# Reading an antibody interface on LeuO

The target is LeuO, a bacterial helix-turn-helix transcriptional regulator, and the binder is an antibody Fv.

Target sequence: MTDLCKLDLNLLKAFVVLLDECNVSRSAQRLSVTQPAMSGILNRLRESFNDPLFVRVQHGMQPTDRAIELGKIARQILTDTPLSTNTPQQAGCLK

Starting design: VH: EVQLVQSGGGLVQPGRSLRLSCTASGFTYNNLAYSWVRQAPGKGLEWVGFINSKKQSYTTEYAASVKGRFTISRDDSKSIAYLQMNSLKTEDTAVYYCTRSYLYKVYWGQGTLVTVSS VL: DVVMTQSPLSLPVTPGEPASISCRSSQSLLTDDGENALDWYLQKPGQSPQLLIYLASNRASGVPDRFSGSGSGTDFTLKISRVEAEDVGVYYCMQSIDYSSVTFGPGTKVDIK

Computed backbone of the complex, before any changes:
Amino acid sequence: MTDLCKLDLNLLKAFVVLLDECNVSRSAQRLSVTQPAMSGILNRLRESFNDPLFVRVQHGMQPTDRAIELGKIARQILTDTPLSTNTPQQAGCLK
Amino acid sequence: EVQLVQSGGGLVQPGRSLRLSCTASGFTYNNLAYSWVRQAPGKGLEWVGFINSKKQSYTTEYAASVKGRFTISRDDSKSIAYLQMNSLKTEDTAVYYCTRSYLYKVYWGQGTLVTVSS
Amino acid sequence: DVVMTQSPLSLPVTPGEPASISCRSSQSLLTDDGENALDWYLQKPGQSPQLLIYLASNRASGVPDRFSGSGSGTDFTLKISRVEAEDVGVYYCMQSIDYSSVTFGPGTKVDIK
């Protein structure tokens, strides 16, 4: 389907948190990581999707149209994946 | 079609209050801030302040020239932003614009004239 | 507070000739991400301002390619390769390096001589 199928589940979860918060500091808090670690995660997501995903604007950050579209797919993947089993592999491209 | 339609304005005496409204329509992504920018007659643009989206906890920032006198608020159920202007001074005379931006597309209202004069 | 200046403040032009506008900030507008938080706006007579250039060098949608932006840090330039009659108006630079304040430059009035 998309490059989402190649992501580590932890990166996919982090992407959804970033979409929920649209804020690096609050995303870092929610994931229990430092702000520099969260910025590193965002950079890895940008490389994986070949898209800025979030852009700096006057009052914070905004998701790109691509990020909004990918977010719908990412949430579906996380819903359909048995994440409660703590599976270490990449999210499945199901469904 | 994306639009910002402003209302309010007019002539008021110094020390009085006035509230401006800005109604947004056609935005497909609704977690956007509103900003206010003013322009005194024959002068340049001056940022007034903004109110952030619900995701950003509706935080506000104001220019030093208006802080403590102006309050920006919004009602997302009506897609309206407000600029409450208290303790108005003659130097507040200007055309007031509301603006919003998404991904470097910047939208401006039509402008509303406020004249503060004895 | 970030102070923005522009030069010149008035720029009479002949159609078909190039024009250049300078903008300076009292502090660096370069973000940690390597982008410059500097935009250019044009306000044509009787109209609301419109975005021309964002992040120092990117043309906004629908802006003709005769407009270009350059610079970094504290020193920025807007160039018009060949001025047309429709380009008259006041050009403003605007900084947004942090979220606590936004500052416009004083404006450069471009008019046909």
């Amino acid at each position: 389907m998309t490059d989402l199928c190649k992501l580590d589940l932890n990166l996919l979860k982090a992407f959804v948190v970033l979409l929920d918060e649209c804020n690096v500091s609050r995303s870092a808090q929610r994931l229990s990581v430092t702000q520099p670690a969260m910025s590193g995660i965002l950079n890895r997501l940008r490389e994986s999707f070949n898209d800025p995903l979030f852009v700096r604007v006057q009052h914070g950050m905004q998701p790109t149209d691509r990020a909004i579209e990918l977010g719908k797919i990412a949430r579906q993947i996380l819903t359909d994946t048995p994440l409660s089993t703590n599976t270490p592999q990449q999210a499945g491209c199901l469904k | 079609e994306v639009q910002l339609v402003q209302s309010g304005g007019g002539l008021v005496q110094p020390g009085r209050s006035l509230r401006l409204s800005c109604t947004a329509s056609g935005f497909t992504y609704n977690n956007l801030a509103y900003s206010w920018v003013r322009q005194a007659p024959g002068k340049g643009l001056e940022w007034v302040g903004f109110i952030n989206s619900k995701k950003q906890s509706y935080t506000t920032e104001y220019a030093a020239s208006v802080k403590g006198r102006f309050t920006i608020s919004r009602d997302d159920s009506k897609s309206i932003a407000y600029l409450q202007m208290n303790s108005l001074k003659t130097e507040d005379t200007a055309v007031y614009y509301c603006t919003r931006s998404y991904l470097y597309k910047v939208y401006w209202g039509q402008g509303t004239l406020v004249t503060v004069s004895s | 507070d970030v102070v923005m200046t522009q030069s010149p403040l008035s720029l009479p032009v002949t159609p078909g000739e190039p024009a250049s506008i300078s903008c300076r900030s009292s502090q660096s507008l370069l973000t940690d991400d390597g982008e410059n938080a500097l935009d250019w706006y044009l306000q044509k007579p009787g109209q609301s301002p419109q975005l021309l250039i964002y992040l120092a060098s990117n043309r906004a949608s629908g802006v003709p390619d005769r407009f270009s932006g350059s610079g970094s840090g504290t020193d920025f330039t807007l160039k018009i390769s060949r001025v047309e009659a429709e380009d008259v108006g006041v050009y403003y630079c605007m900084q947004s390096i942090d979220y606590s304040s936004v500052t416009f430059g004083p404006g450069t009035k471009v008019d046909i001589k």

Numbering runs sequentially along each chain. Binder residues are marked heavy or light; all others belong to the target. Every structure and effect described here is computed, and none has been confirmed by experiment.

The Fv sits against the target's strand-and-loop stretch from Val55 to Thr64 and the neighboring helices. CDR-H3 lies along Val55 and Gln62 through Asp65, while the light chain meets Arg56 through Gly60. CDR-H1 and CDR-H2 flank His59 and reach the helices. Each candidate is built on and compared with the template, the best design so far.

## Around the target's strands

Heavy Tyr29, in CDR-H1, rests against Pro63 and Ile68. What does heavy Y29D do?

Predicted affinity decreases, and the candidate has no reliable pose. A short, charged side chain is probably a poor cover for these nonpolar residues.

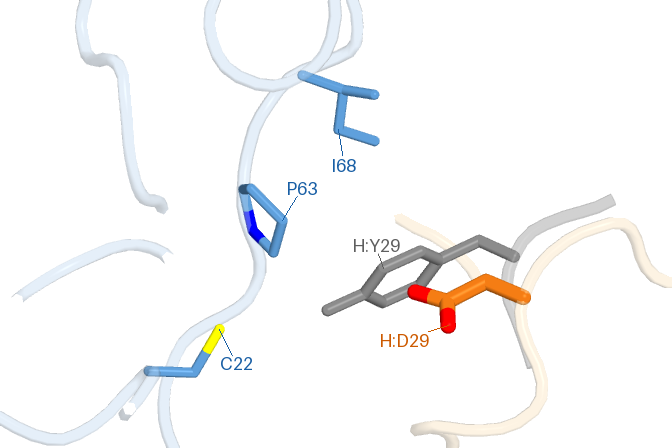
Heavy Y29D overlaid on the earlier pose near Cys22, Pro63 and Ile68, with the old side chain gray, the new one orange and target residues blue. The close-ups each come from a single predicted structure, whose polar contacts are dashed; the text goes by what most predictions agree on, which may be fewer bonds.

Light Ser96, in CDR-L3, lies against Gln58 and hydrogen-bonds to Arg56 through its backbone. How does light S96I fare?

The replacement is computed to be unfavorable. The pose is too uncertain to read, though isoleucine's branching close to the backbone may be awkward here.

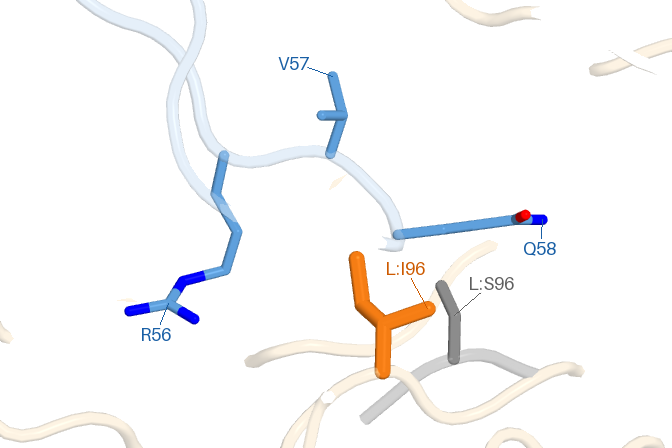
Light S96I beside target Arg56, Val57 and Gln58.

Heavy Leu103, in CDR-H3, contacts Thr64 and makes a backbone hydrogen bond to Gln62. What follows from heavy L103V?

Predicted affinity falls, with no dependable placement of the binder. Valine is also hydrophobic, but it may lack the necessary reach.

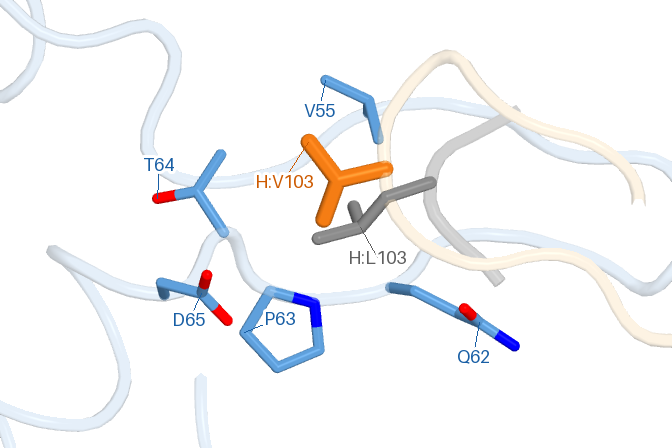
Heavy L103V with target Val55 and Gln62 through Asp65.

Light Thr31, in CDR-L1, leans on Arg56. What happens when light T31Y accompanies heavy L103G, at the leucine beside Thr64?

The pair is computed to be unfavorable and yields no trustworthy pose. Removing one side chain and enlarging another could each disturb the fit, and this candidate cannot separate them.

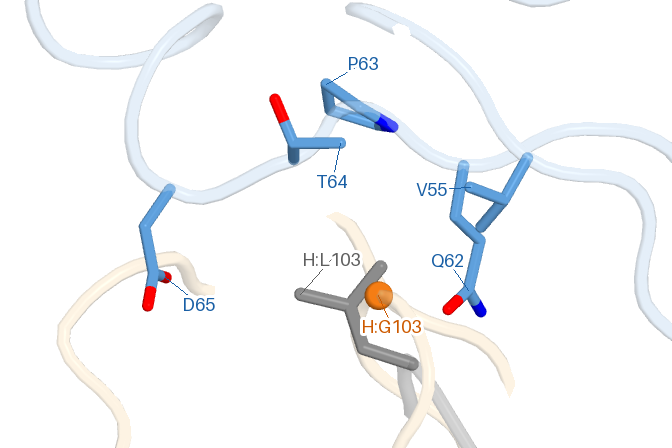
Heavy L103G with target Val55 and Gln62 through Asp65.

Light Tyr99, in CDR-L3, spreads across Arg56, His59 and Gly60. What is the effect of light Y99G?

Predicted affinity is essentially unchanged, and the template stays. Glycine only grazes Gln58 and His59, so the ring seems to contribute less than its contacts suggest.

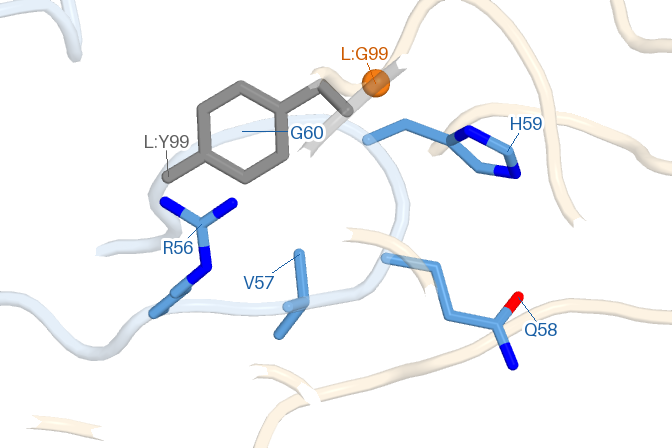
Light Y99G beside target Arg56 through Gly60.

Heavy Phe50, in CDR-H2, presses on His59, and the backbone of heavy Ser101, in CDR-H3, bonds to Gln62. How do heavy F50A and S101N fare together?

Predicted affinity decreases, and no clear pose emerges. Lost aromatic packing or crowding by asparagine could be responsible.

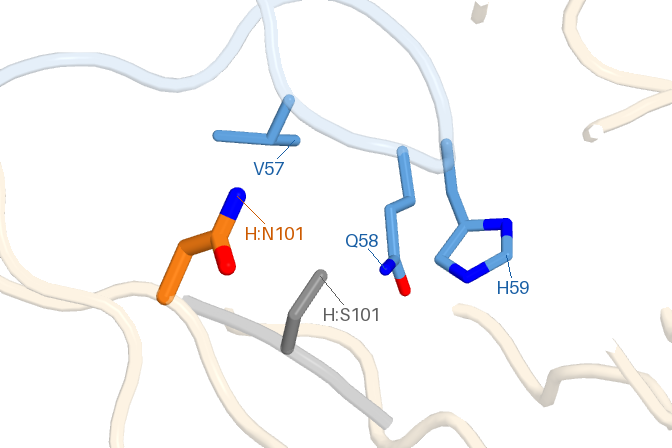
Heavy S101N near target Val57, Gln58 and His59.

## From Asp65 to Arg56

Heavy Tyr102, in CDR-H3, hydrogen-bonds to Asp65 and the backbone of Pro63. What does heavy Y102R bring?

Predicted affinity increases, and this candidate becomes the template. Arginine keeps the Pro63 bond, adds one to Gln62 and forms a salt bridge with Asp65. Its positive charge and hydrogen-bond donors likely suit this acidic, polar patch.

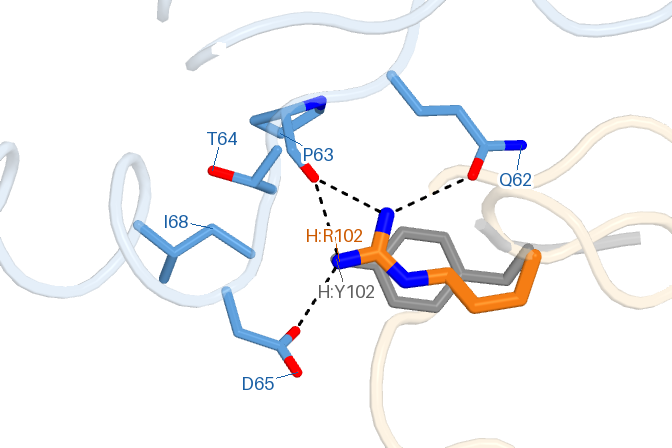
Heavy Y102R with target Gln62 through Asp65 and Ile68.

Light Ala37, in CDR-L1, only brushes Arg56. How does light A37L compare?

It is computed to be unfavorable. Leucine packs against Arg56, but light Thr31 and light Ser96 lose their contacts with that residue, and heavy Gln56 loses a bond to the Glu21 backbone. New bonds from heavy Lys55 and heavy Tyr104 to the backbones of Asp20 and Arg56, respectively, apparently do not compensate.

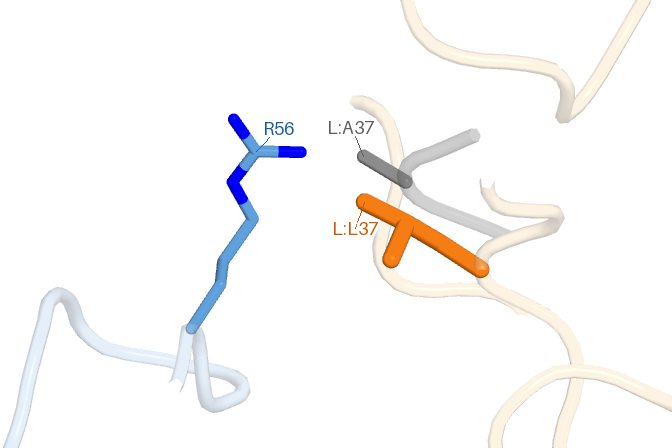
Light A37L beside target Arg56.

## CDR-H3 and its neighbors

Heavy Ser101 holds Gln62 through a backbone hydrogen bond. What changes with heavy S101T?

The replacement is computed to be favorable and joins the template. Threonine retains that bond, packs against Val57 and Gln58, and hydrogen-bonds to Gln58. Its extra methyl group may fill a small space while orienting the hydroxyl.

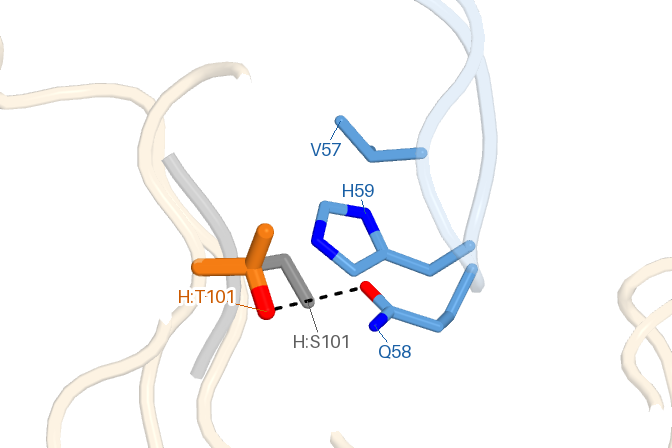
Heavy S101T near target Val57, Gln58 and His59.

Heavy Leu32, in CDR-H1, skims Gln62, while heavy Tyr104, in CDR-H3, rests on Val55. What comes of heavy L32I with Y104H?

Predicted affinity rises, and both replacements are carried forward. Their own contacts stay much the same, but heavy Ser35 and the backbone of light Tyr99 gain hydrogen bonds to His59. The pair may let the binder settle around that histidine, though neither replacement can be credited alone.

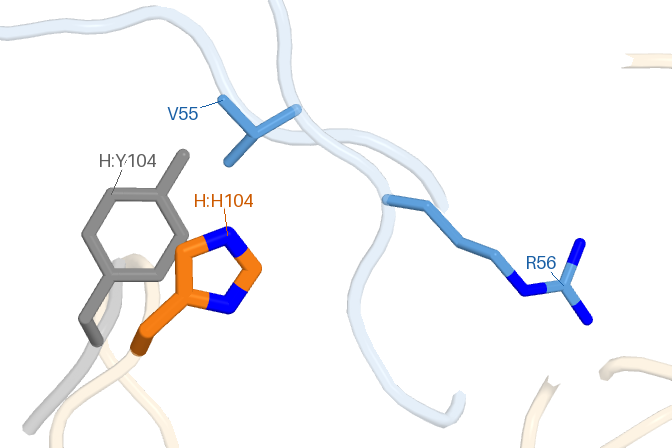
Heavy Y104H with target Val55 and Arg56.

## The flanking loops

Heavy Tyr29 still covers Pro63 and Ile68, and light Tyr99 now adds hydrogen bonds to its packing on Arg56 and His59. How does this template respond to heavy Y29D plus light Y99G?

The combination is computed to be unfavorable. Aspartate touches only Ile68, and glycine keeps only the backbone bond to His59. Heavy Ala33 and heavy Asn52 lose hold of His59, and heavy Arg102 of Gln62. The earlier single replacements point toward Y29D as the cause, although their template was different.

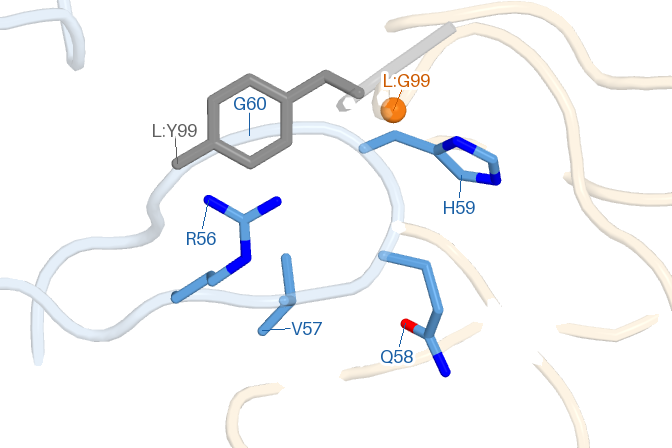
Light Y99G beside target Arg56 through Gly60.

Light Ala37 remains at the fringe of Arg56. What does light A37Y do?

Predicted affinity holds about level, so alanine stays. Tyrosine packs on Arg56, but light Thr31 loses its packing there, light Tyr99 its Arg56 hydrogen bond, and heavy Thr101 its packing on Gln58. As with leucine, added bulk seems to trade one contact for others.

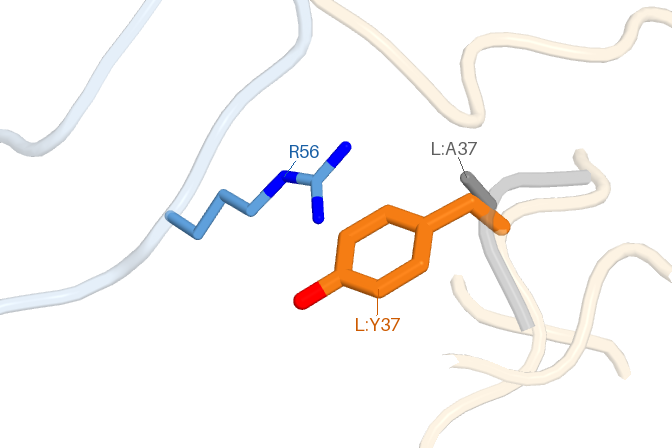
Light A37Y beside target Arg56.

Light Ser96 still contacts Gln58 and bonds to Arg56 through its backbone. What is the result of light S96Y?

There is no clear computed change, and serine is retained. Tyrosine lies along Arg56, Val57 and Gln58 without the backbone bond, so broader packing may offset that loss.

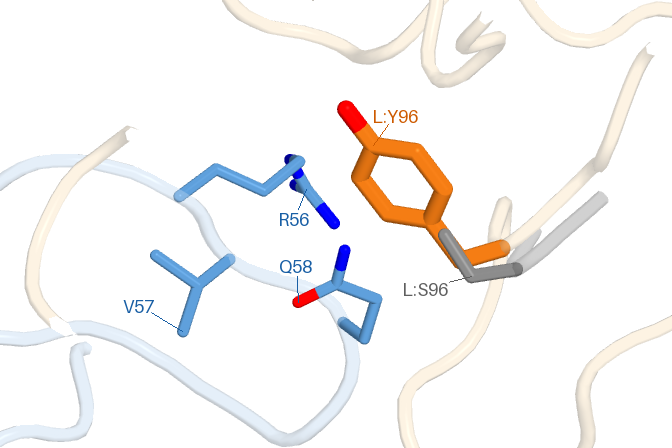
Light S96Y with target Arg56, Val57 and Gln58.

## Where CDR-H3 and CDR-L3 meet the target

Heavy Leu103 now packs on both Val55 and Thr64 while bonding to Gln62. How does heavy L103G fare alone?

Predicted affinity drops. The backbone bond survives but the packing disappears, suggesting that the side chain itself matters.

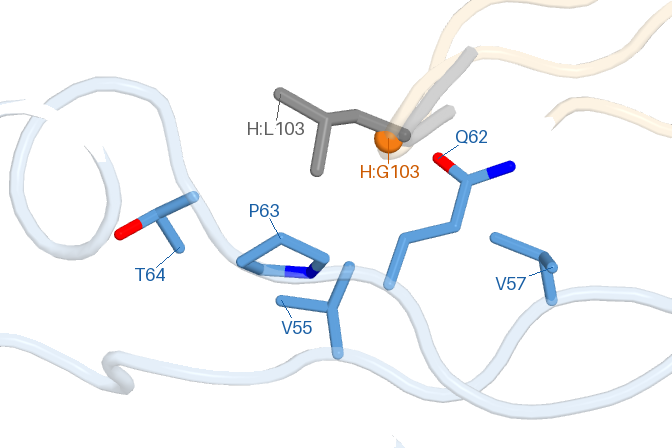
Heavy L103G with target Val55, Val57 and Gln62 through Thr64.

What about light S96Q, at the serine that contacts Arg56 and Gln58?

This replacement is computed to be unfavorable. Glutamine keeps serine's contacts, yet heavy Thr101 loses both its packing and its hydrogen bond with Gln58. The cost probably arises across the two chains, which share this target residue.

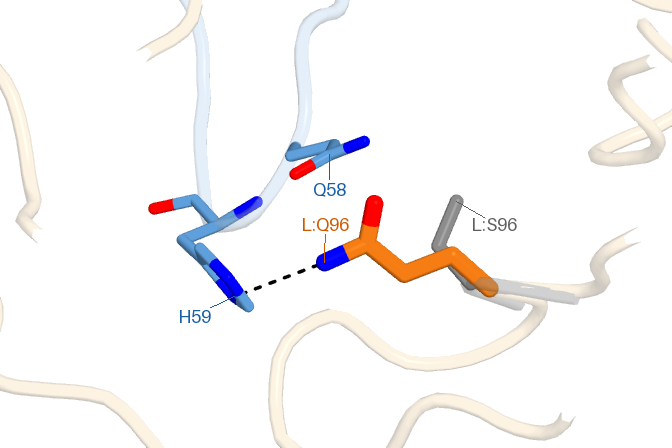
Light S96Q near target Gln58 and His59.

Heavy Thr101 engages Val57, Gln58 and Gln62, and heavy Leu103 spans Val55 and Thr64. What follows from heavy T101S with L103G?

Predicted affinity decreases sharply. Both backbone bonds to Gln62 persist and serine still touches Val57, but these positions lose Gln58, Val55 and Thr64. Heavy Asn52 also loses its bond to the His59 backbone. The decline exceeds that of L103G alone, which supports a role for threonine.

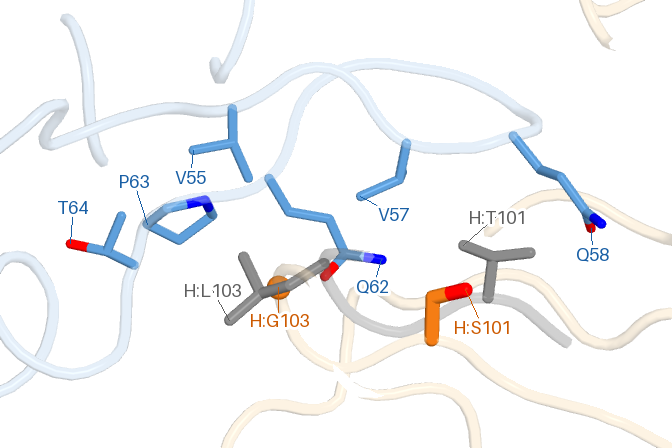
Heavy T101S and L103G with target Val55, Val57, Gln58 and Gln62 through Thr64.

How does heavy L103M compare with the leucine lying against Val55 and Thr64?

Predicted affinity stays about the same, and leucine remains. Methionine reproduces the packing and the backbone bond to Gln62. Alongside valine and glycine, this suggests a need for a sufficiently long hydrophobic side chain.

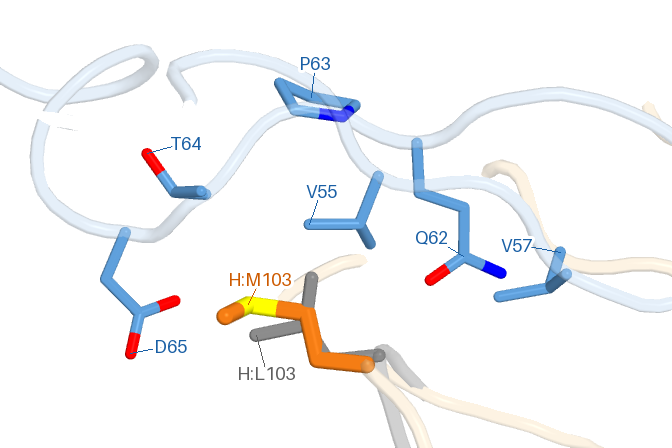
Heavy L103M with target Val55, Val57 and Gln62 through Asp65.

## The whole interface

The best design carries heavy L32I, S101T, Y102R and Y104H with an unchanged light chain. Its predicted affinity is far above that of the start, and its modelled interface is moderately confident.

Final design: VH: EVQLVQSGGGLVQPGRSLRLSCTASGFTYNNIAYSWVRQAPGKGLEWVGFINSKKQSYTTEYAASVKGRFTISRDDSKSIAYLQMNSLKTEDTAVYYCTRTRLHKVYWGQGTLVTVSS VL: DVVMTQSPLSLPVTPGEPASISCRSSQSLLTDDGENALDWYLQKPGQSPQLLIYLASNRASGVPDRFSGSGSGTDFTLKISRVEAEDVGVYYCMQSIDYSSVTFGPGTKVDIK

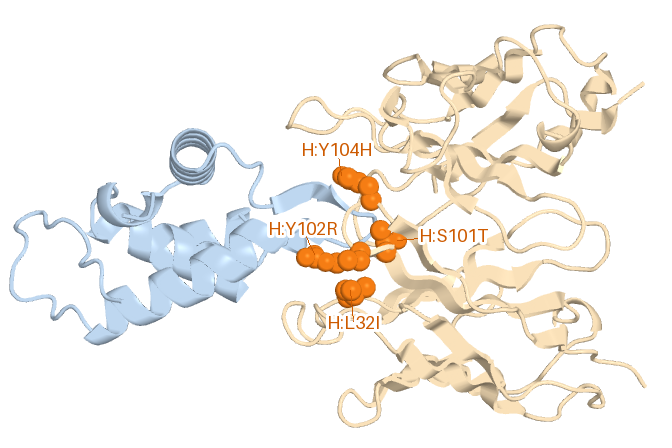
The final complex, with the target pale blue, the binder pale orange and side chains that differ from the start as orange spheres.

The predictions favor a CDR-H3 with threonine at heavy 101 for Val57 and Gln58, arginine at heavy 102 for Asp65 and its neighbors, and leucine or methionine at heavy 103 for Val55 and Thr64. Heavy Ile32 and heavy His104 are supported only as a pair. Heavy Tyr29 suits the nonpolar Pro63 and Ile68, while heavy Phe50 and nearby hydrogen-bonding residues surround His59.

On the light chain, which holds Arg56, extra bulk brings no computed gain: serine or tyrosine serves at light 96, and alanine suffices at light 37. The predictions argue against aspartate at heavy 29, short side chains at heavy 103, leucine at light 37, and isoleucine or glutamine at light 96.